The target was a low-complexity protein from Gammaproteobacteria.

Target sequence (possibly a single domain): MISVHDRKGLCTLLTLEVNTLQGADLRDRNLENANLVQFDLRDVDFRGANLIGADLRLSNLSGADLRGADISAADFAGANLEGAKTDGPLIPIMSII

Starting nanobody (numbered sequentially, not by an antibody scheme): QVQLVESGGGSVQAGGSLRLSCAASGRTSSSYAMAWFRQAPGKERENVAVINSGGDTTYYAESVKGRFTISRDNAKNTVYLQMNSLKPEDTAVYYCAAGEILGSGSNPYLLVYYWGQGTQVTVSS

Predicted complex (target, then binder):
Amino acid sequence: MISVHDRKGLCTLLTLEVNTLQGADLRDRNLENANLVQFDLRDVDFRGANLIGADLRLSNLSGADLRGADISAADFAGANLEGAKTDGPLIPIMSII
Amino acid sequence: QVQLVESGGGSVQAGGSLRLSCAASGRTSSSYAMAWFRQAPGKERENVAVINSGGDTTYYAESVKGRFTISRDNAKNTVYLQMNSLKPEDTAVYYCAAGEILGSGSNPYLLVYYWGQGTQVTVSS
């Protein structure tokens, strides 16, 4: 069972009876200010989700679908975005060796 | 609804300098990361430099490090690229871009929302 709380820890935003969120269908979910720090979110379908102000630091978003999601003010520091789908080009900064 | 217009391109001999400007109109550009890209004939568009919204963090391609400087003036909604010690291989169309930096550390990405139309830079030997 996996629960997602807000970043203040005051509210449970969702609870799923699963062992992993990898590949989960979270389309159109309200995850405003969600605490997703260090979550395994590989291949999660976030299309249309409200991720405003979400804390996604150090999460694994590889292959996640963020098209149509509202990521305003979300924190992606340290997150893995390899292969993520987005509403515009997602370009590695400084493809430095 | 952001429009980006580059200026300052032109022709210069190797070793010379140019300063590119990118003026933003519409919504204020101060909330965006800003970047310069370039595309030489027959090559893919490549990132040259990125500056965060606050102006305190910059990134440079290895090929331009020490020669190019990105800066911004948020009061004027303008980003600049100072290009010194220019080489013939710097010849390209230079594009301004506005977006958001996602991730950090060794693996940051730029999500590009807006592109300018480009300005030609030609460096002759």
């Amino acid at each position: 069972m996996i629960s997602v709380h807000d970043r203040k820890g005051l509210c449970t935003l969702l609870t799923l009876e699963v062992n992993t969120l990898q590949g989960a269908d979270l389309r159109d979910r309200n995850l405003e200010n969600a605490n997703l720090v260090q979550f395994d979110l590989r291949d999660v379908d976030f299309r249309g989700a409200n991720l405003i102000g979400a804390d996604l630091r150090l999460s694994n978003l590889s292959g996640a679908d963020l098209r149509g999601a509202d990521i305003s003010a979300a924190d992606f520091a340290g997150a893995n975005l390899e292969g993520a789908k987005t509403d515009g080009p997602l370009i590695p900064i400084m493809s430095i060796i | 609804q952001v429009q980006l217009v580059e200026s300052g391109g032109g022709s210069v001999q190797a070793g010379g300098s140019l300063r590119l400007s990118c003026a933003a109109s519409g919504r204020t550009s101060s909330s965006y990361a800003m970047a310069w890209f370039r595309q030489a004939p027959g090559k893919e568009r490549e990132n040259v430099a990125v500056i965060n919204s606050g102006g305190d963090t910059t990134y440079y391609a290895e090929s331009v490090k020490g020669r190019f400087t990105i800066s911004r003036d948020n009061a004027k909604n303008t980003v600049y690229l100072q290009m010194n010690s220019l080489k013939p291989e710097d010849t390209a169309v230079y594009y301004c871009a506005a977006g958001e930096i996602l991730g950090s550390g060794s693996n940051p990405y730029l999500l590009v929302y807006y592109w300018g139309q480009g300005t030609q830079v030609t460096v002759s030997s």

All structures and binding effects described here are computed and would need to be confirmed by experiment.

## Step 1: L102M+G103N

With L102M+G103N in the binder's CDR3, predicted binding was weaker than for the starting design, which remained the baseline. L102 had rested against target I71, F76 and L81, while G103 formed a backbone hydrogen bond with target F76. The variant could not be placed reliably on the target, and the effects of the two changes could not be separated.

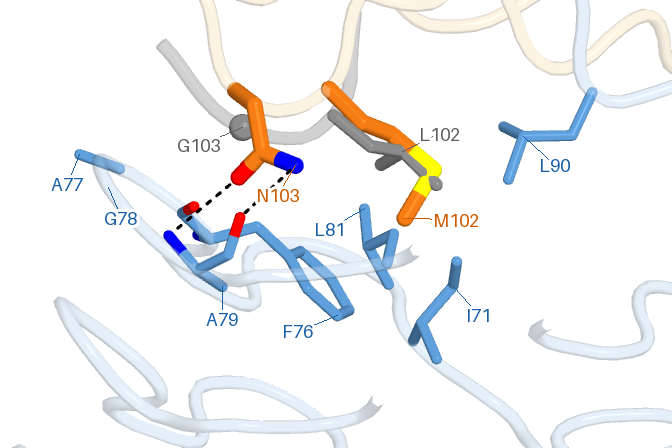
L102M+G103N near target I71, F76 and L81, with old side chains in gray, new ones in orange and target residues in blue. In every panel, a dashed line is a polar contact in that particular model; the text counts only contacts that most of the models share.

## Step 2: G103M

G103M alone sent computed binding sharply down. The glycine's main chain had bonded to that of target F76, whereas methionine gave no dependable bound structure. Glycine has no side chain and adopts backbone angles that other residues resist, so the loop may have needed its small size, its flexibility or both.

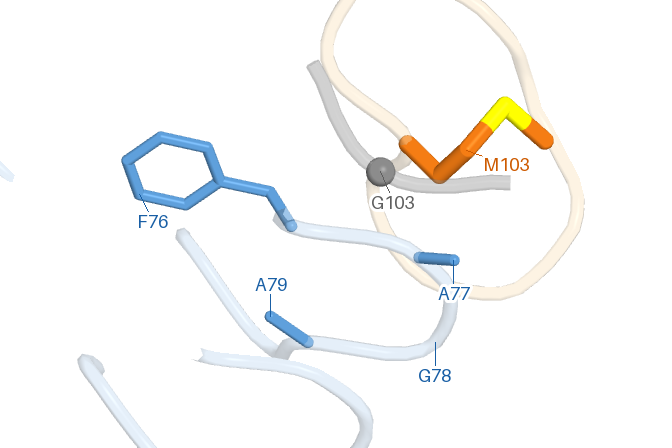
G103M beside target F76, A77, G78 and A79.

## Step 3: Y109W

Y109W, also in CDR3, came out ahead in the prediction and became the baseline. Tryptophan kept the tyrosine's contacts with target L81, L90, I91 and P92 and also reached E82. Its larger ring system probably covered this mostly nonpolar patch more fully. The gain came even though binder G103 lost its hydrogen bond to target F76 and binder S104 lost its packing against target A77.

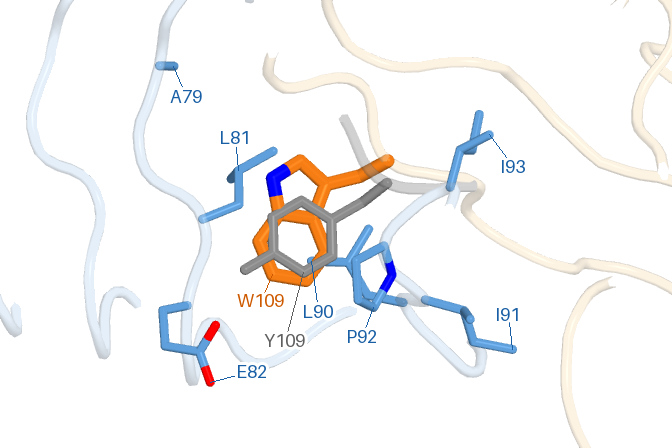
Y109W among target L81, E82, L90, I91 and P92.

## Step 4: G103F

G103F was expected to reduce affinity greatly and was not kept. In the new baseline, G103 only grazed target F76 and A77, yet phenylalanine left the binding mode unresolved. A residue with little direct contact can still matter, here perhaps because the loop had no room for a ring.

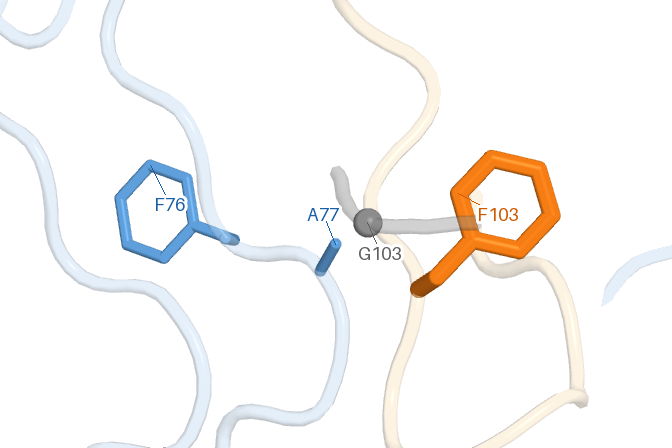
G103F next to target F76 and A77.

## Step 5: E100R+S106Y

The CDR3 pair E100R+S106Y made predicted binding stronger, and both changes were carried forward. E100 had made no lasting contact, whereas R100 formed hydrogen bonds to the backbone of target I71 and A74. Arginine is long and can donate hydrogen bonds to carbonyl oxygens, which glutamate cannot. Binder position 106 had no stable contact before or after, and L102 lost its packing against target I71. Arginine was thus the likelier source of the gain, although this step did not isolate it.

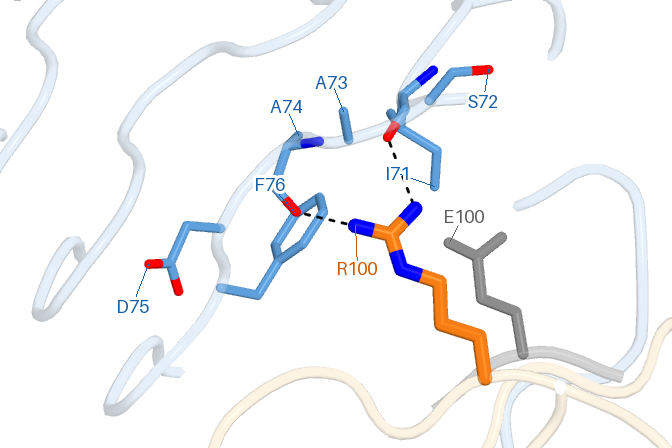
E100R alongside the target segment from I71 to F76.

## Step 6: G103L+W109L

G103L+W109L fell far behind the baseline in the prediction. No reliable complex emerged to compare with the broad contact between binder W109 and target L81, E82 and L90 to P92. Leucine added bulk at position 103 and removed aromatic surface at 109, and either could have contributed.

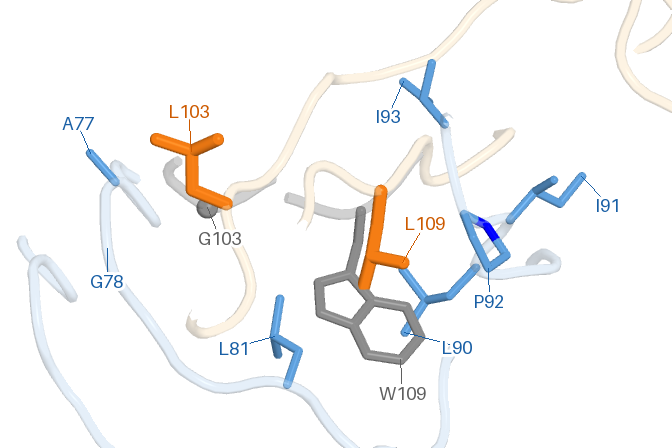
G103L+W109L with target A77, G78, L81 and L90 to I93.

## Step 7: L102V+L110F

After L102V+L110F in CDR3, computed binding dropped steeply, and the baseline stood. L102 had contacted target F76 and L81, while L110 had bonded to the backbone of target I91 and leaned on I93. The variant's placement was too uncertain to assign contacts. Valine may have been too short for its patch, or phenylalanine too bulky beside the paired backbones.

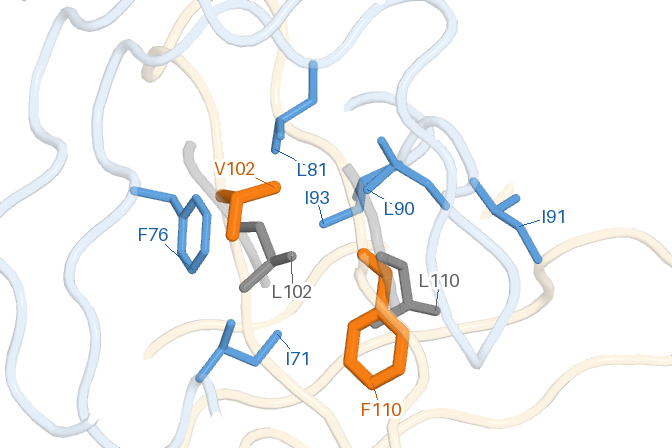
L102V+L110F with target F76, L81, I91 and I93.

## Step 8: P108D+L110I

The CDR3 changes P108D+L110I weakened predicted binding and were dropped. Both positions kept their backbone hydrogen bonds, to target I93 and I91 respectively, and their packing against I93. Binder I110 also gained packing against target I91. Elsewhere, binder E62 and K65 lost their hold on target I96. One possible cost was placing a charged aspartate against nonpolar I93, but the contacts did not establish a cause.

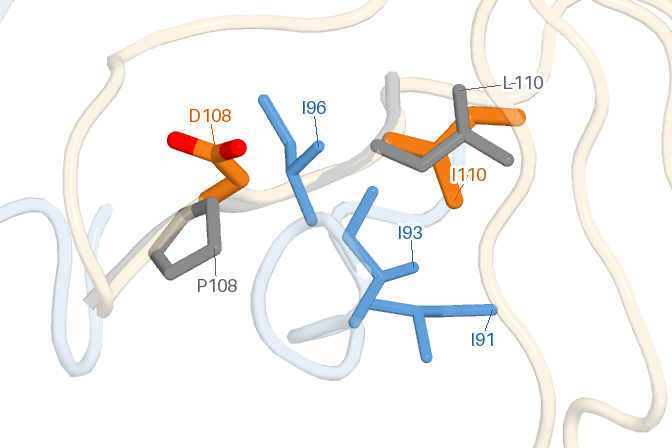
P108D+L110I near target I91, I93 and I96.

## Step 9: V50I+P108A

V50I+P108A, in CDR2 and CDR3 respectively, was expected to enhance affinity and became the baseline. Both positions still lay against target I93, and A108 retained the backbone hydrogen bond to it. Binder L111 gained contact with target L90, while binder Y59 lost contact with target S95. Binder E62 and K65 again lost interactions with target I96, which made those a poor explanation for step 8. A larger side chain at 50 or a less constrained backbone at 108 may have improved the nonpolar fit.

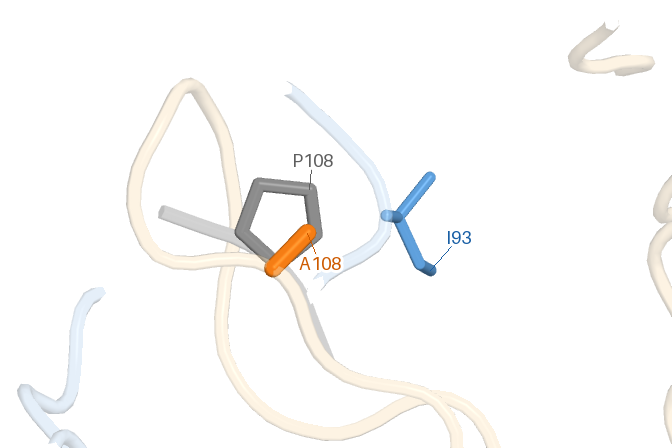
P108A beside target I93.

## Step 10: R100W

R100W on its own made predicted binding much weaker. The hydrogen bonds to target I71 and A74 disappeared, and tryptophan merely brushed S72. Binder L110 also lost contact with target I93, although binder I50 and L102 gained contacts with target I96 and I71, respectively. R100 was retained, and the result suggested that its reach and hydrogen bonding mattered more than its bulk.

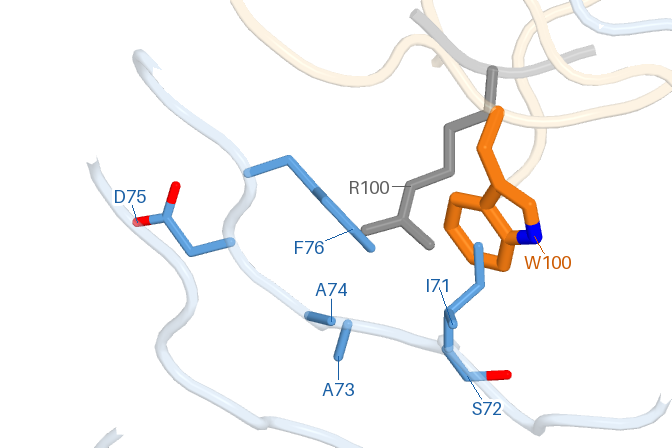
R100W with target I71, S72, A73 and A74.

## Step 11: R100Y+A108W

Combining R100Y+A108W drove computed binding far down, leaving the baseline unchanged. No trustworthy bound arrangement was found. Tyrosine probably could not reproduce the arginine's bonds to target I71 and A74, and tryptophan may have crowded the site where alanine met target I93.

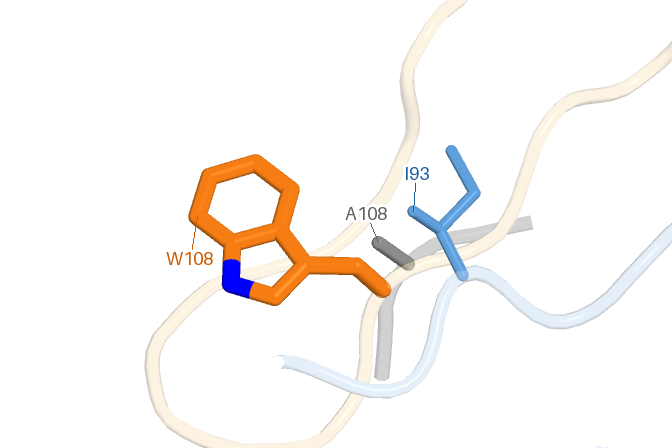
A108W next to target I93.

## Step 12: G103S+S104T

G103S+S104T came out far behind in the prediction and was discarded. In the baseline, G103 had regained its backbone hydrogen bond with target F76, and S104 bonded to the backbone of target G78. Both bonds vanished, leaving only glancing contact with the target's F76 to G78 stretch. Binder L110 and V112 also lost packing against target I93 and P89, respectively. Even small additions at this pair of positions appeared to unsettle the rest of CDR3.

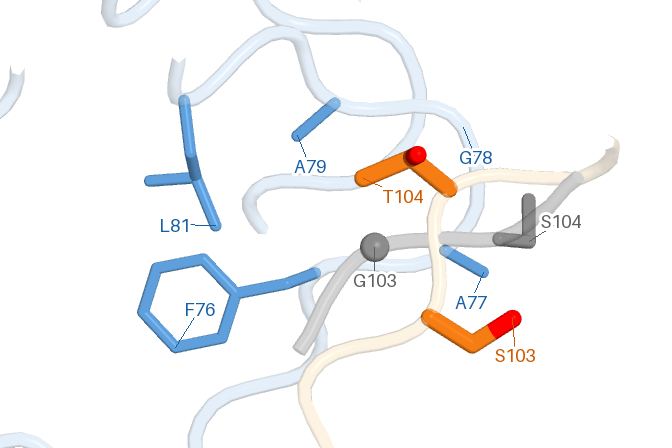
G103S+S104T alongside target F76, A77 and G78.

## Step 13: N107E+V112I

With N107E+V112I in CDR3, predicted binding was essentially unchanged, and the baseline was kept. Position 107 stayed peripheral, skimming target G78 and A79 instead of A79 and N80. I112 preserved the valine's backbone hydrogen bond and packing with target P89. Binder I50 and L102 gained contacts with target I96 and I71, possibly offsetting those that binder G103 and L110 lost with target F76 and I93.

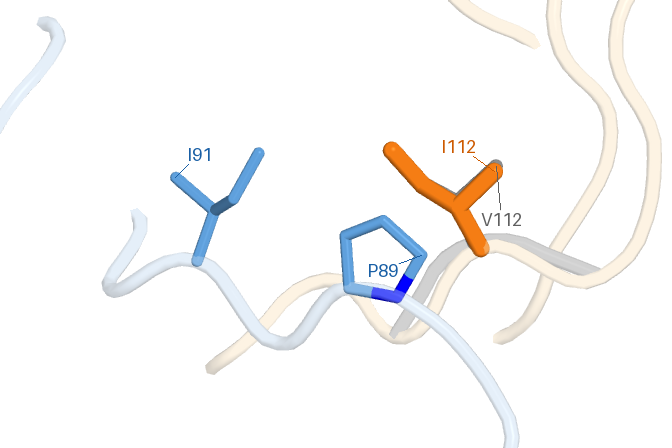
V112I near target P89 and I91.

## Step 14: Y59V+W109I

Y59V+W109I was expected to reduce affinity severely and was not adopted. Y59 in CDR2 had lain against target I93, and W109 had covered the target patch around L81 and L90. With both aromatics replaced by smaller, branched residues, the binder had no well-defined position on the target. Lost packing surface was a plausible cause, though neither change was tested alone.

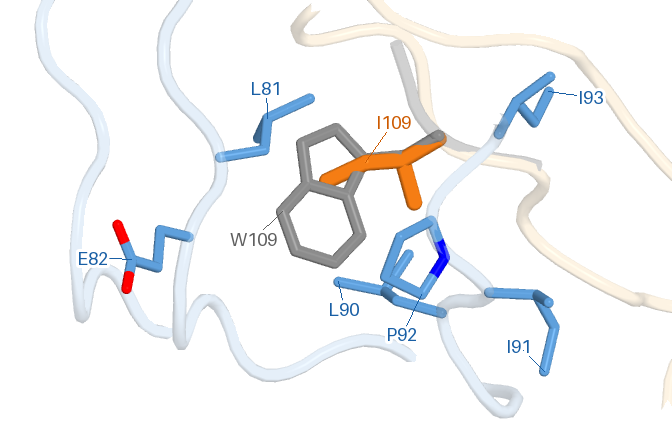
W109I among target L81, E82 and L90 to I93.

## Step 15: R100E+W109Y

R100E+W109Y restored two starting residues, and computed binding went down. Glutamate made no persistent contact in place of the arginine's bonds to target I71 and A74. Tyrosine still met target L81, L90, I91 and P92, but exchanged packing against E82 for a hydrogen bond to its backbone. Binder G103 also lost its bond to target F76. The result agreed with steps 3 and 5, and the baseline held.

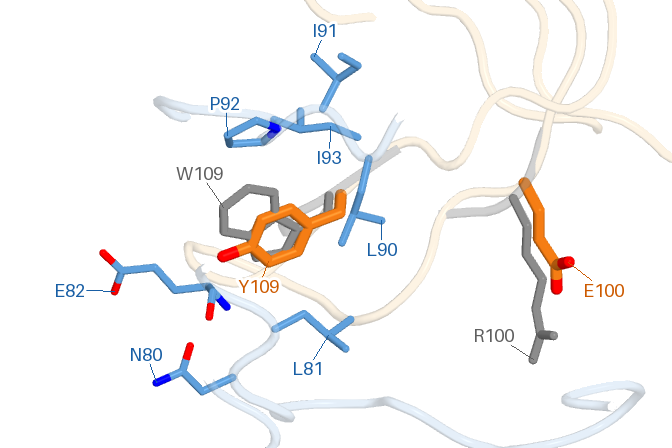
R100E+W109Y with target L81, E82, L90, I91 and P92.

## Step 16: W109F

For W109F, predicted binding was weaker, so tryptophan stayed. Phenylalanine touched the same target residues, L81, E82, L90, I91 and P92, so the identity of the contacts did not explain the difference. As with tyrosine, the smaller ring presumably covered the patch less completely.

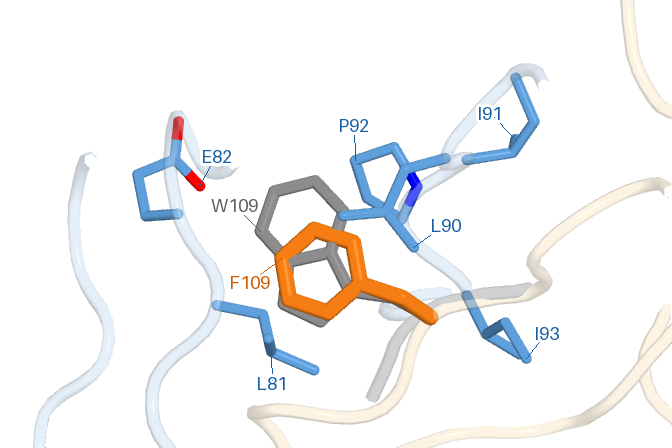
W109F amid target L81, E82 and L90 to I93.

## The final design and the target's preferences

The best design was the baseline reached in step 9, carrying V50I+E100R+S106Y+P108A+Y109W. Its predicted binding was much stronger than that of the starting nanobody, and its interface was modelled with moderate confidence.

Final sequence: QVQLVESGGGSVQAGGSLRLSCAASGRTSSSYAMAWFRQAPGKERENVAIINSGGDTTYYAESVKGRFTISRDNAKNTVYLQMNSLKPEDTAVYYCAAGRILGSGYNAWLLVYYWGQGTQVTVSS

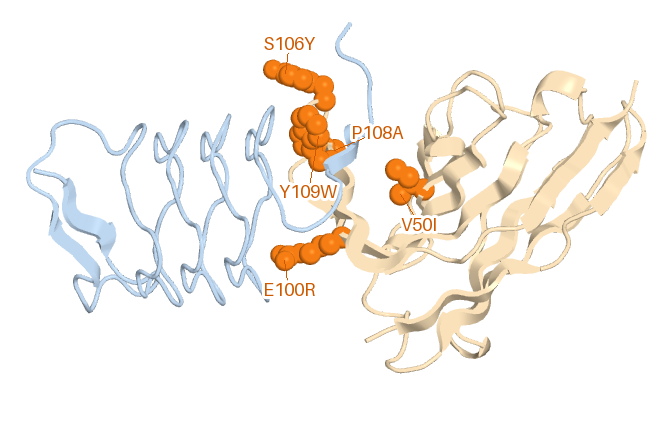
The whole final complex, with the target in pale blue, the binder in pale orange and side chains that differ from the start as orange spheres.

The predictions favored a CDR3 that combined backbone pairing with nonpolar packing. Binder positions 108, 110 and 112 bonded to the main chain of target I93, I91 and P89, while tryptophan was the best residue tried at 109 for the adjoining hydrophobic patch. Binder I50, Y59, I101, A108 and L110 gathered around target I93, and framework F37 met target I91. Position 100 favored arginine, a long hydrogen-bond donor able to reach the backbone of target I71 and A74. Binder L102, G103 and S104 followed the target loop around F76, and every variant that replaced the glycine came out behind.

The predictions argued against a side chain at binder position 103, an aromatic or acidic residue at 100, and a smaller residue at 109. On the less direct evidence of paired changes, they favored retaining leucine at 102 and 110, serine at 104 and tyrosine at 59, and keeping position 108 small and uncharged.